Q: What surface of the target does this nanobody cover? The target is a DUF3263 domain-containing protein from Actinomycetota.

Target sequence: MQTKTTAVPALEQVVRWRREQLEGSGFAPALATRVAGNTDYDLHALVELVERGCPPEFAVRILAPVEEKSAA

Starting nanobody: QVQLVESGGGLVQAGGSLRLSCAASGSTSSIEVVGWYRQAPGKQRELVAVIFSNGRTIYADSVEGRSTISSDNAKNTVYLQLSSLKPEDTAVYYCNAILVIGPTLADQEDYWGQGTQVTVSS

A model of the two together, with the target as the first chain:
Amino acid sequence: MQTKTTAVPALEQVVRWRREQLEGSGFAPALATRVAGNTDYDLHALVELVERGCPPEFAVRILAPVEEKSAA
Amino acid sequence: QVQLVESGGGLVQAGGSLRLSCAASGSTSSIEVVGWYRQAPGKQRELVAVIFSNGRTIYADSVEGRSTISSDNAKNTVYLQLSSLKPEDTAVYYCNAILVIGPTLADQEDYWGQGTQVTVSS
């Protein structure tokens, strides 16, 4: 039997923190929400690209996890 | 819609240089970003460099100062010049093109080449 109650609040806090970091770096709210929910994205690398002048939409595509970027 | 063919890989001694090419064909006018990535055995694929359609370039820290990405629009080709090569640069190098296919930057599609092997011997 699996219980899910103990992990959900911690995960929600991590995702909220990630979303806040992305929005603080210039990501639009919808984009930040989508990316924050997928921990395979390297948040530091995304923020670094955007700080170097990469538009957030391109940064997300450039650094997309293999599964999301492997679609033709 | 877009096909990418990498070339220029090979065996080179440490300290040497190589120029990799990514030739694009097909519906190339929608390409907005071309990127070079590499994947060494047992490691995850990593970004090396990108060039945007406006000519702007961005480099990963691991290759900054030792690489140059450039484009020849007449040939629809993007180059990656690697210099001061080290054994840790050994990898399959992949070219990727990001296209914007709709009214917003979020409307994206991308295509990959098949890769070219770079092997740096000590």

A: It covers a largely helical patch centred on the target's hydrophobic Phe58 and Ile62, bordered by its positively charged Arg52, Arg61 and Lys69. Numbering is sequential along each chain, not by an antibody scheme. All structures and effects of edits are computational predictions, not measurements.

Q: With the start as the working design, what does F52Y+Y59F do?

A: The modelled interface deteriorates sharply. In the binder's CDR2, Phe52 rests against target Cys54 and Phe58, while Tyr59 hydrogen-bonds through its backbone to target Arg52. An added hydroxyl may suit that nonpolar patch poorly, but the candidate cannot be placed reliably, so its contacts are unknown.

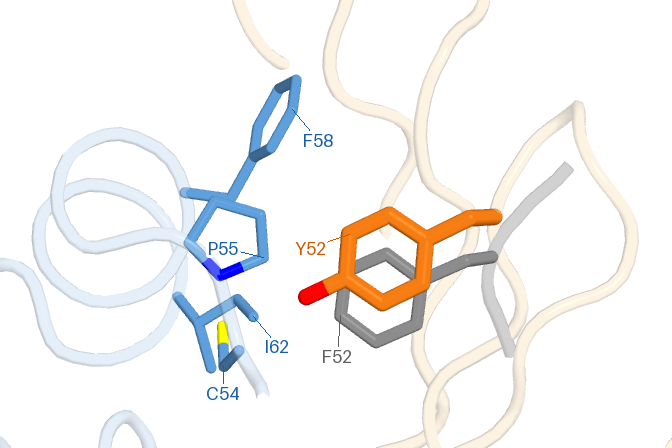
F52Y is shown with the old side chain gray, the new one orange, and target Cys54, Pro55, Phe58 and Ile62 blue. Dashes in these pictures mark polar contacts in a single prediction; only those that persist from model to model count as bonds in the text.

Q: What about Y59R+L105F?

A: Predicted binding is weaker. Binder Arg59 keeps the backbone bond to target Arg52. In CDR3, Leu105 touches target Glu57 and Phe58, whereas phenylalanine meets Glu57 and Val60. Leaving Phe58 may be the cost, though neither edit is isolated.

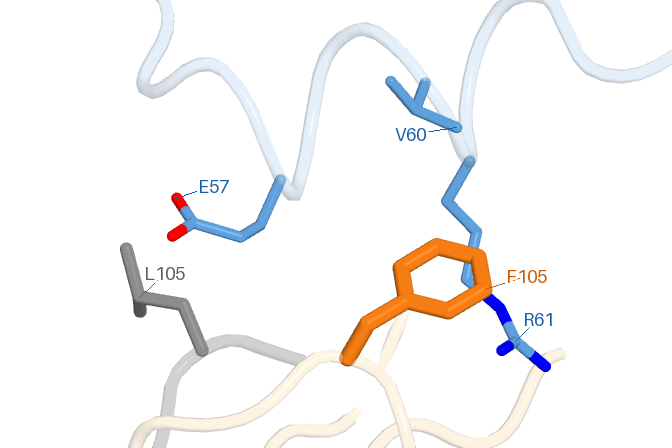
L105F appears near target Glu57, Val60 and Arg61, with the old binder laid onto the new pose.

Q: How does F52Y+R56K fare?

A: It is expected to be a weaker binder. Binder Tyr52 still meets target Cys54 and Phe58. However, binder Arg56 hydrogen-bonds to the backbones of target Arg52 and Gly53, and lysine, with fewer donor groups, holds only Arg52. Binder Ile98 also loses contact with target Ile62.

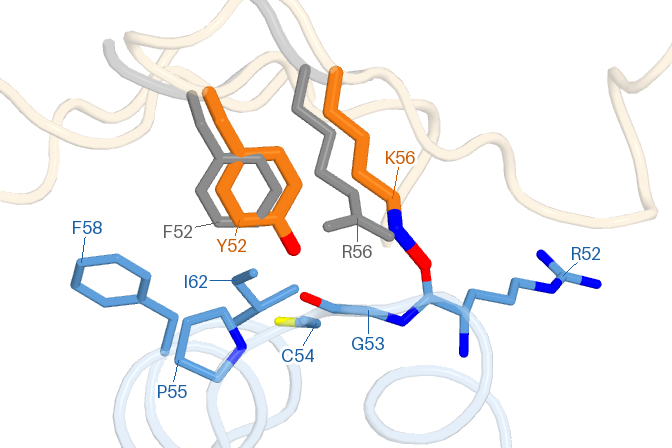
F52Y+R56K is shown with target Arg52, Gly53, Cys54 and Phe58.

Q: And Q108N+D110Q, in CDR3?

A: Predicted binding is greatly reduced, with no dependable placement. Binder Gln108 hydrogen-bonds to the target's Glu57 backbone, and binder Asp110 forms salt bridges with target Arg61 and Lys69. Shortening one side chain and neutralizing the other plausibly undoes these links.

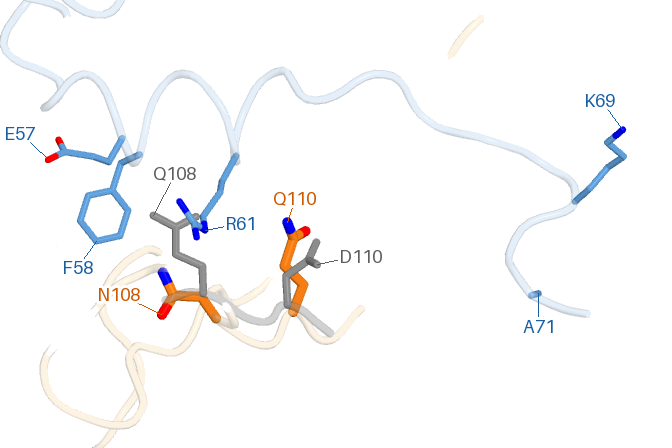
Q108N+D110Q appears beside target Glu57, Phe58, Arg61 and Lys69.

Q: What happens with F52I+L105S?

A: The modelled interface deteriorates. Binder Ile52 keeps target Cys54 and Phe58 and adds Pro55, but the small, polar Ser105 leaves target Glu57 and Phe58, only grazing Arg34 and Arg61. Binder Ile98 loses target Phe58 and Ile62, and binder Gln108 loses its Glu57 bond. New contacts from binder Trp112 to target Ser70 and Ala71 apparently do not compensate.

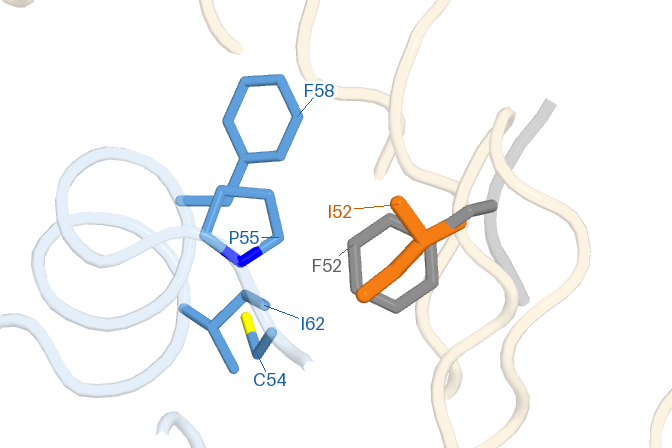
F52I is shown among target Cys54, Pro55, Phe58 and Ile62.

Q: What does N96Y+E109N do?

A: It is predicted to destabilize the complex severely. In CDR3, Asn96 hydrogen-bonds to target Lys69, while Glu109 only brushes target Arg61. The edits add bulk and remove a negative charge near basic residues, but without a trustworthy model the cause stays open.

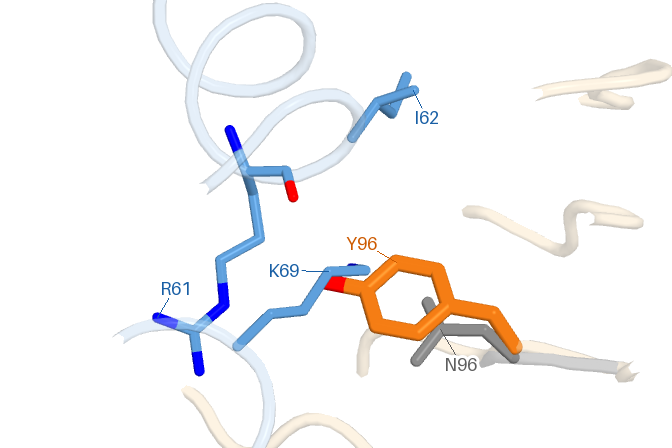
N96Y is laid onto the earlier pose beside target Arg61, Ile62 and Lys69.

Q: How about E32D+I98V?

A: Predicted binding is much weaker, and the placement is uncertain. Glu32 in CDR1 lies against target Phe58, and Ile98 in CDR3 against target Phe58, Arg61 and Ile62. Both edits keep the chemistry but remove a carbon, suggesting that reach matters at one or both positions.

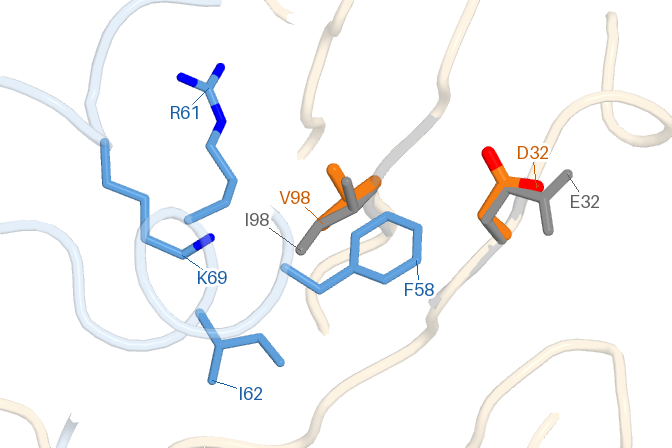
E32D+I98V is overlaid on the earlier pose with target Phe58, Arg61 and Ile62.

Q: And I58D+I98E?

A: This candidate is expected to be a far weaker binder. Binder Ile58, in CDR2, contacts target Leu49 and Arg52, and binder Ile98 covers the hydrophobic centre. No reliable arrangement emerges, perhaps because carboxylates are costly to bury where isoleucines sit.

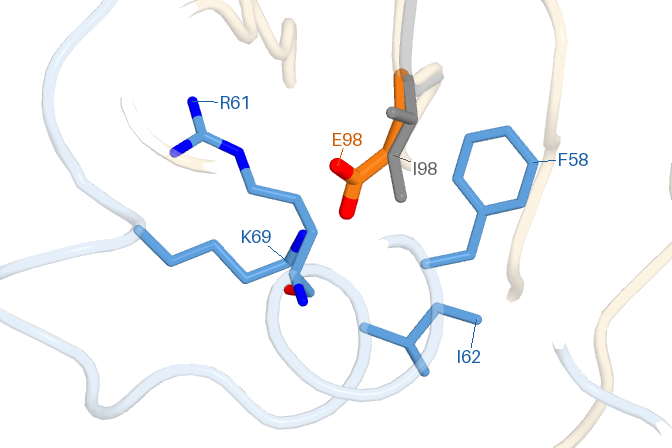
I98E is laid onto the earlier pose near target Phe58, Arg61 and Ile62.

Q: What comes of L105I+D110Q?

A: The modelled interface deteriorates badly, leaving the new contacts unresolved. Isoleucine changes the branching of binder Leu105 beside target Glu57 and Phe58, and glutamine removes the charge that pairs with target Arg61 and Lys69. Both candidates carrying D110Q do poorly, which casts suspicion on that edit.

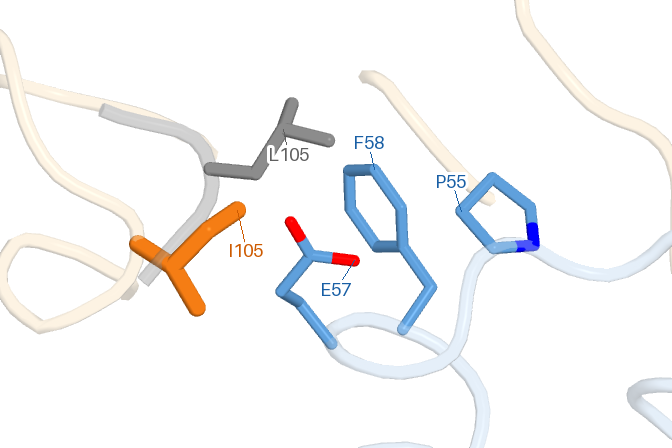
L105I is shown with target Pro55, Glu57 and Phe58.

Q: What about V33W+Y111F?

A: Predicted binding is sharply reduced, with no settled position on the target. Val33 in CDR1 sits against target Phe58 and Ile62, while Tyr111 in CDR3 has no consistent target contact. Tryptophan may be too large for the valine's space.

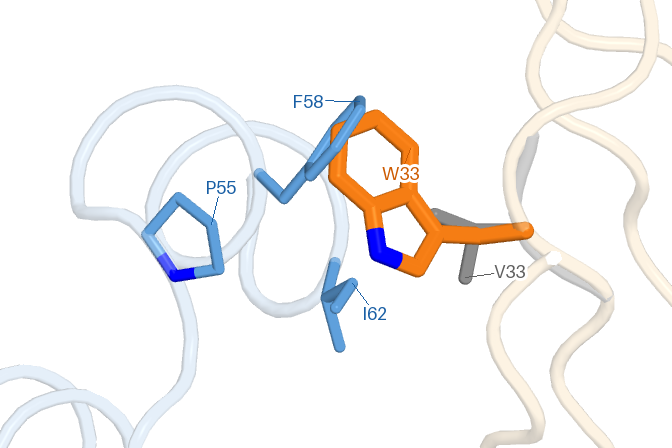
V33W is overlaid on the earlier pose beside target Pro55, Phe58 and Ile62.

Q: How does R56F+N96Y fare?

A: Predicted binding is stronger, and this becomes the working design. Binder Phe56 lies against target Arg52 in place of the old hydrogen bonds to the target backbone. Binder Tyr96 trades a hydrogen bond to target Lys69 for packing against Arg61 and Lys69. Aromatic rings often sit well along basic side chains, which may explain the gain.

Elsewhere, binder Leu105 gains target Pro55, and binder Gln108 and Asp110 gain hydrogen bonds to target Arg61 and Ser70, respectively. Binder Ile58, Tyr59 and Asp61 lose their packing, hydrogen bond and salt bridge with target Arg52. Since N96Y does poorly alongside E109N, its partner edit evidently matters.

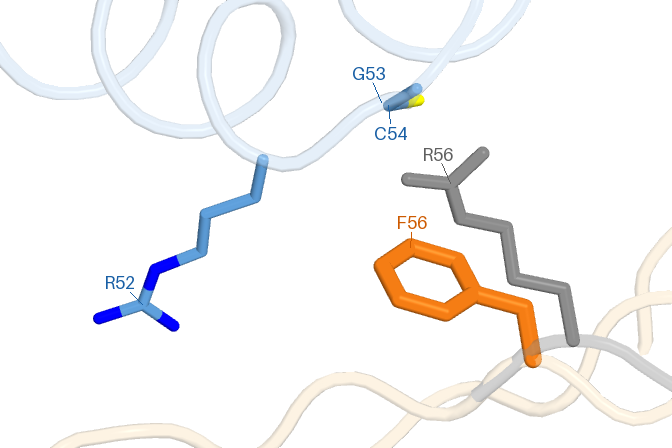
R56F appears next to target Arg52, Gly53 and Cys54.

Q: From there, what does V50I+V100E do?

A: It is predicted to destabilize the complex greatly. Val50 in CDR2 touches target Ile62, and Val100 in CDR3 touches target Phe58. Crowding the first contact or putting charge on the second could be responsible, but the model is too uncertain to say.

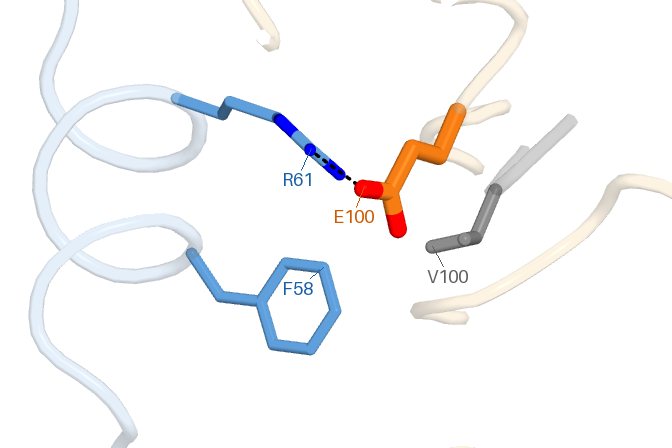
V100E is shown beside target Phe58 and Arg61.

Q: And Y96P+I98V?

A: Predicted binding is far weaker, with no credible placement. Proline removes the binder's ring beside target Arg61 and Lys69 and may distort the base of CDR3. Valine again shortens binder Ile98, which here contacts target Phe58 and Arg61.

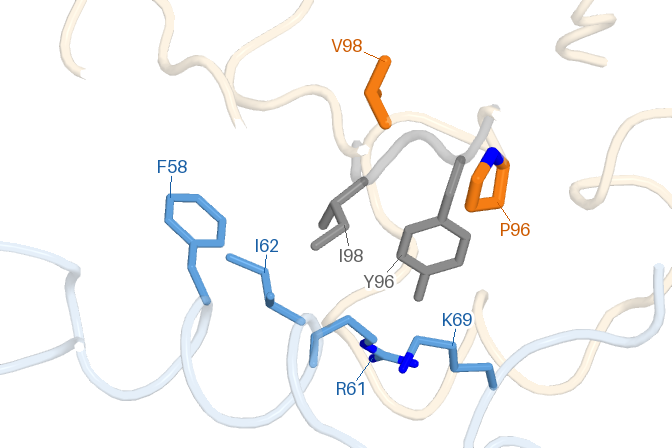
Y96P+I98V is laid onto the earlier pose with target Phe58, Arg61 and Lys69.

Q: What happens with Y59S+D110K?

A: The modelled interface deteriorates steeply. Binder Tyr59 now only skims target Arg52, but binder Asp110 has a salt bridge to target Arg61 and hydrogen bonds to Ser70. Lysine would plausibly repel that arginine, although the new contacts cannot be assigned.

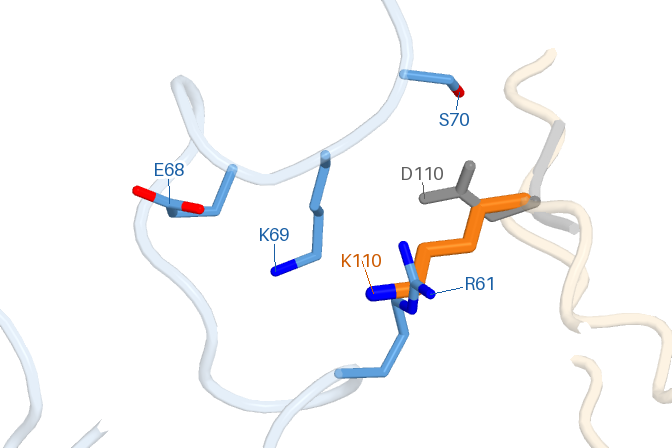
D110K is overlaid on the earlier pose near target Arg61, Lys69 and Ser70.

Q: How about V50Y+D110L?

A: The result is expected to be a much weaker binder, and its orientation is unclear. Tyrosine puts a large ring where binder Val50 meets target Ile62. Leucine's side chain can neither pair with target Arg61 nor hydrogen-bond to Ser70. Either edit could account for the drop.

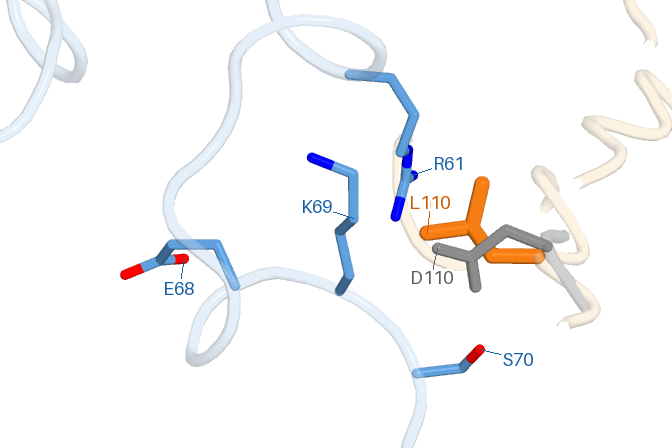
D110L is laid onto the earlier pose beside target Arg61, Lys69 and Ser70.

Q: What does F52Y+Y96Q give?

A: Predicted binding is heavily reduced, without a reliable model of the complex. Binder Phe52 now touches target Cys54, Phe58 and Ile62, where a hydroxyl may be unwelcome, and glutamine removes the ring against target Arg61 and Lys69. Every candidate with F52Y loses ground, though always with a second edit.

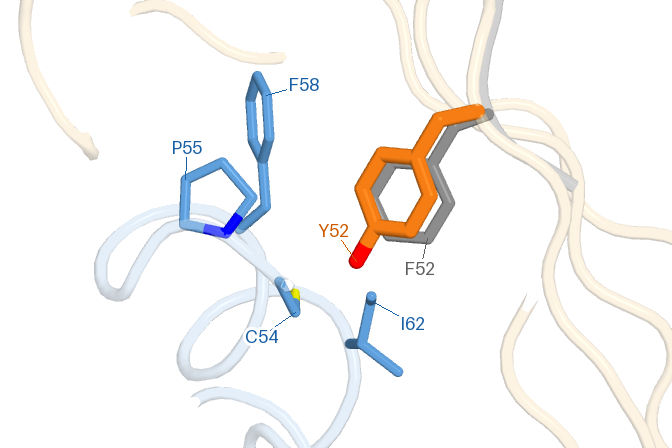
F52Y appears among target Cys54, Pro55, Phe58 and Ile62.

Q: And E32Q+F52L?

A: The modelled interface improves, and both edits join the working design. Binder Gln32 keeps glutamate's length and its contact with target Phe58, without the charge. Binder Leu52 keeps target Phe58 but gives up Cys54 and Ile62, while binder Phe56 picks up Cys54. Binder Tyr96 loses target Arg61, and binder Gln108 loses target Phe58. A neutral neighbour may suit that ring better, but the contacts alone do not explain the gain.

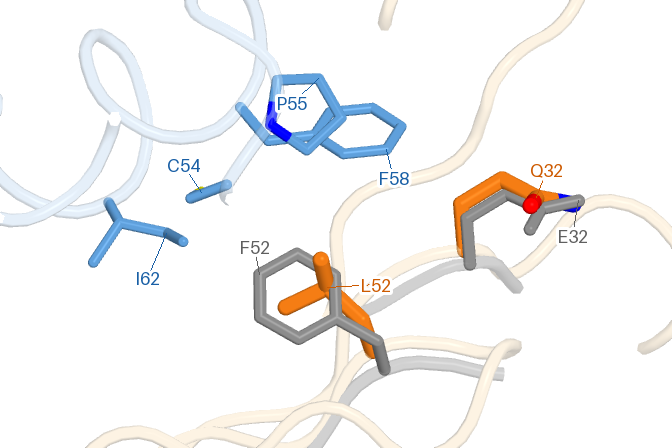
E32Q+F52L is shown with target Cys54, Pro55, Phe58 and Ile62.

Q: What about Q108G+D110A?

A: It is predicted to destabilize the complex drastically, leaving no convincing placement. Binder Gln108 hydrogen-bonds to target Glu57 and Arg61, and binder Asp110 engages target Arg61 and Ser70. Glycine and alanine lack those polar side chains, probably dismantling much of the network.

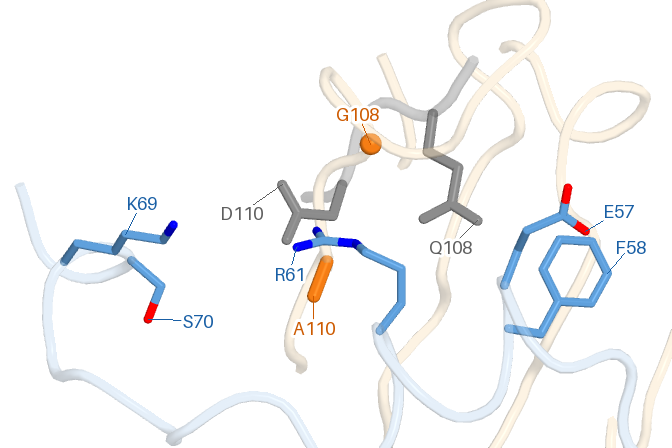
Q108G+D110A appears beside target Glu57, Arg61 and Ser70.

Q: Which design comes out best overall?

A: The one carrying E32Q+F52L+R56F+N96Y. Its predicted binding is much stronger than the starting nanobody's, and its interface is modelled with confidence.

Final sequence: QVQLVESGGGLVQAGGSLRLSCAASGSTSSIQVVGWYRQAPGKQRELVAVILSNGFTIYADSVEGRSTISSDNAKNTVYLQLSSLKPEDTAVYYCYAILVIGPTLADQEDYWGQGTQVTVSS

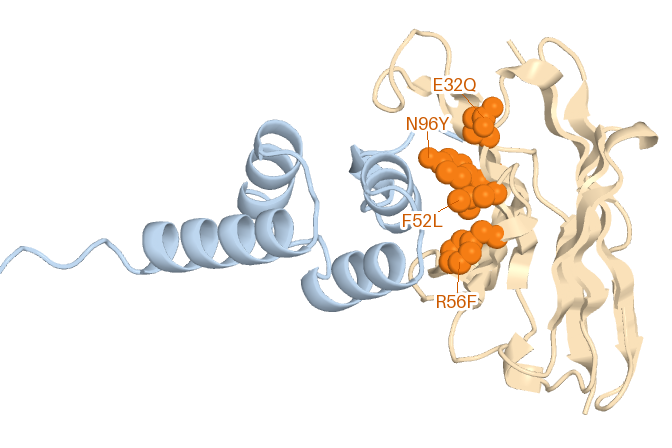
The whole final complex has the target pale blue and the binder pale orange, with the side chains of E32Q+F52L+R56F+N96Y as orange spheres.

Q: So what does this target want from a binder?

A: The predictions favor a snug, uncharged cover over its hydrophobic centre. Binder Gln32, Val33, Leu52, Val100 and Leu105 surround target Phe58. Binder Val33, Leu47 and Val50 cover target Ile62, whose backbone hydrogen-bonds to binder Tyr37.

At the basic rim they favor aromatic rings: binder Phe56 against target Arg52, and binder Tyr37, Tyr96 and Trp112 against target Lys69. Around target Arg61, they favor the binder's aliphatic Ile98, the long amide of Gln108 and the acid of Asp110. Every candidate replacing that aspartate has far weaker predicted binding.

Because the edits come in pairs, single-position lessons remain inferences. In the binder, the predictions argue against large rings at 33 and 50, tyrosine at 52, acids at 58, 98 and 100, shorter side chains at 32, 98 and 108, and replacing Leu105 or Asp110.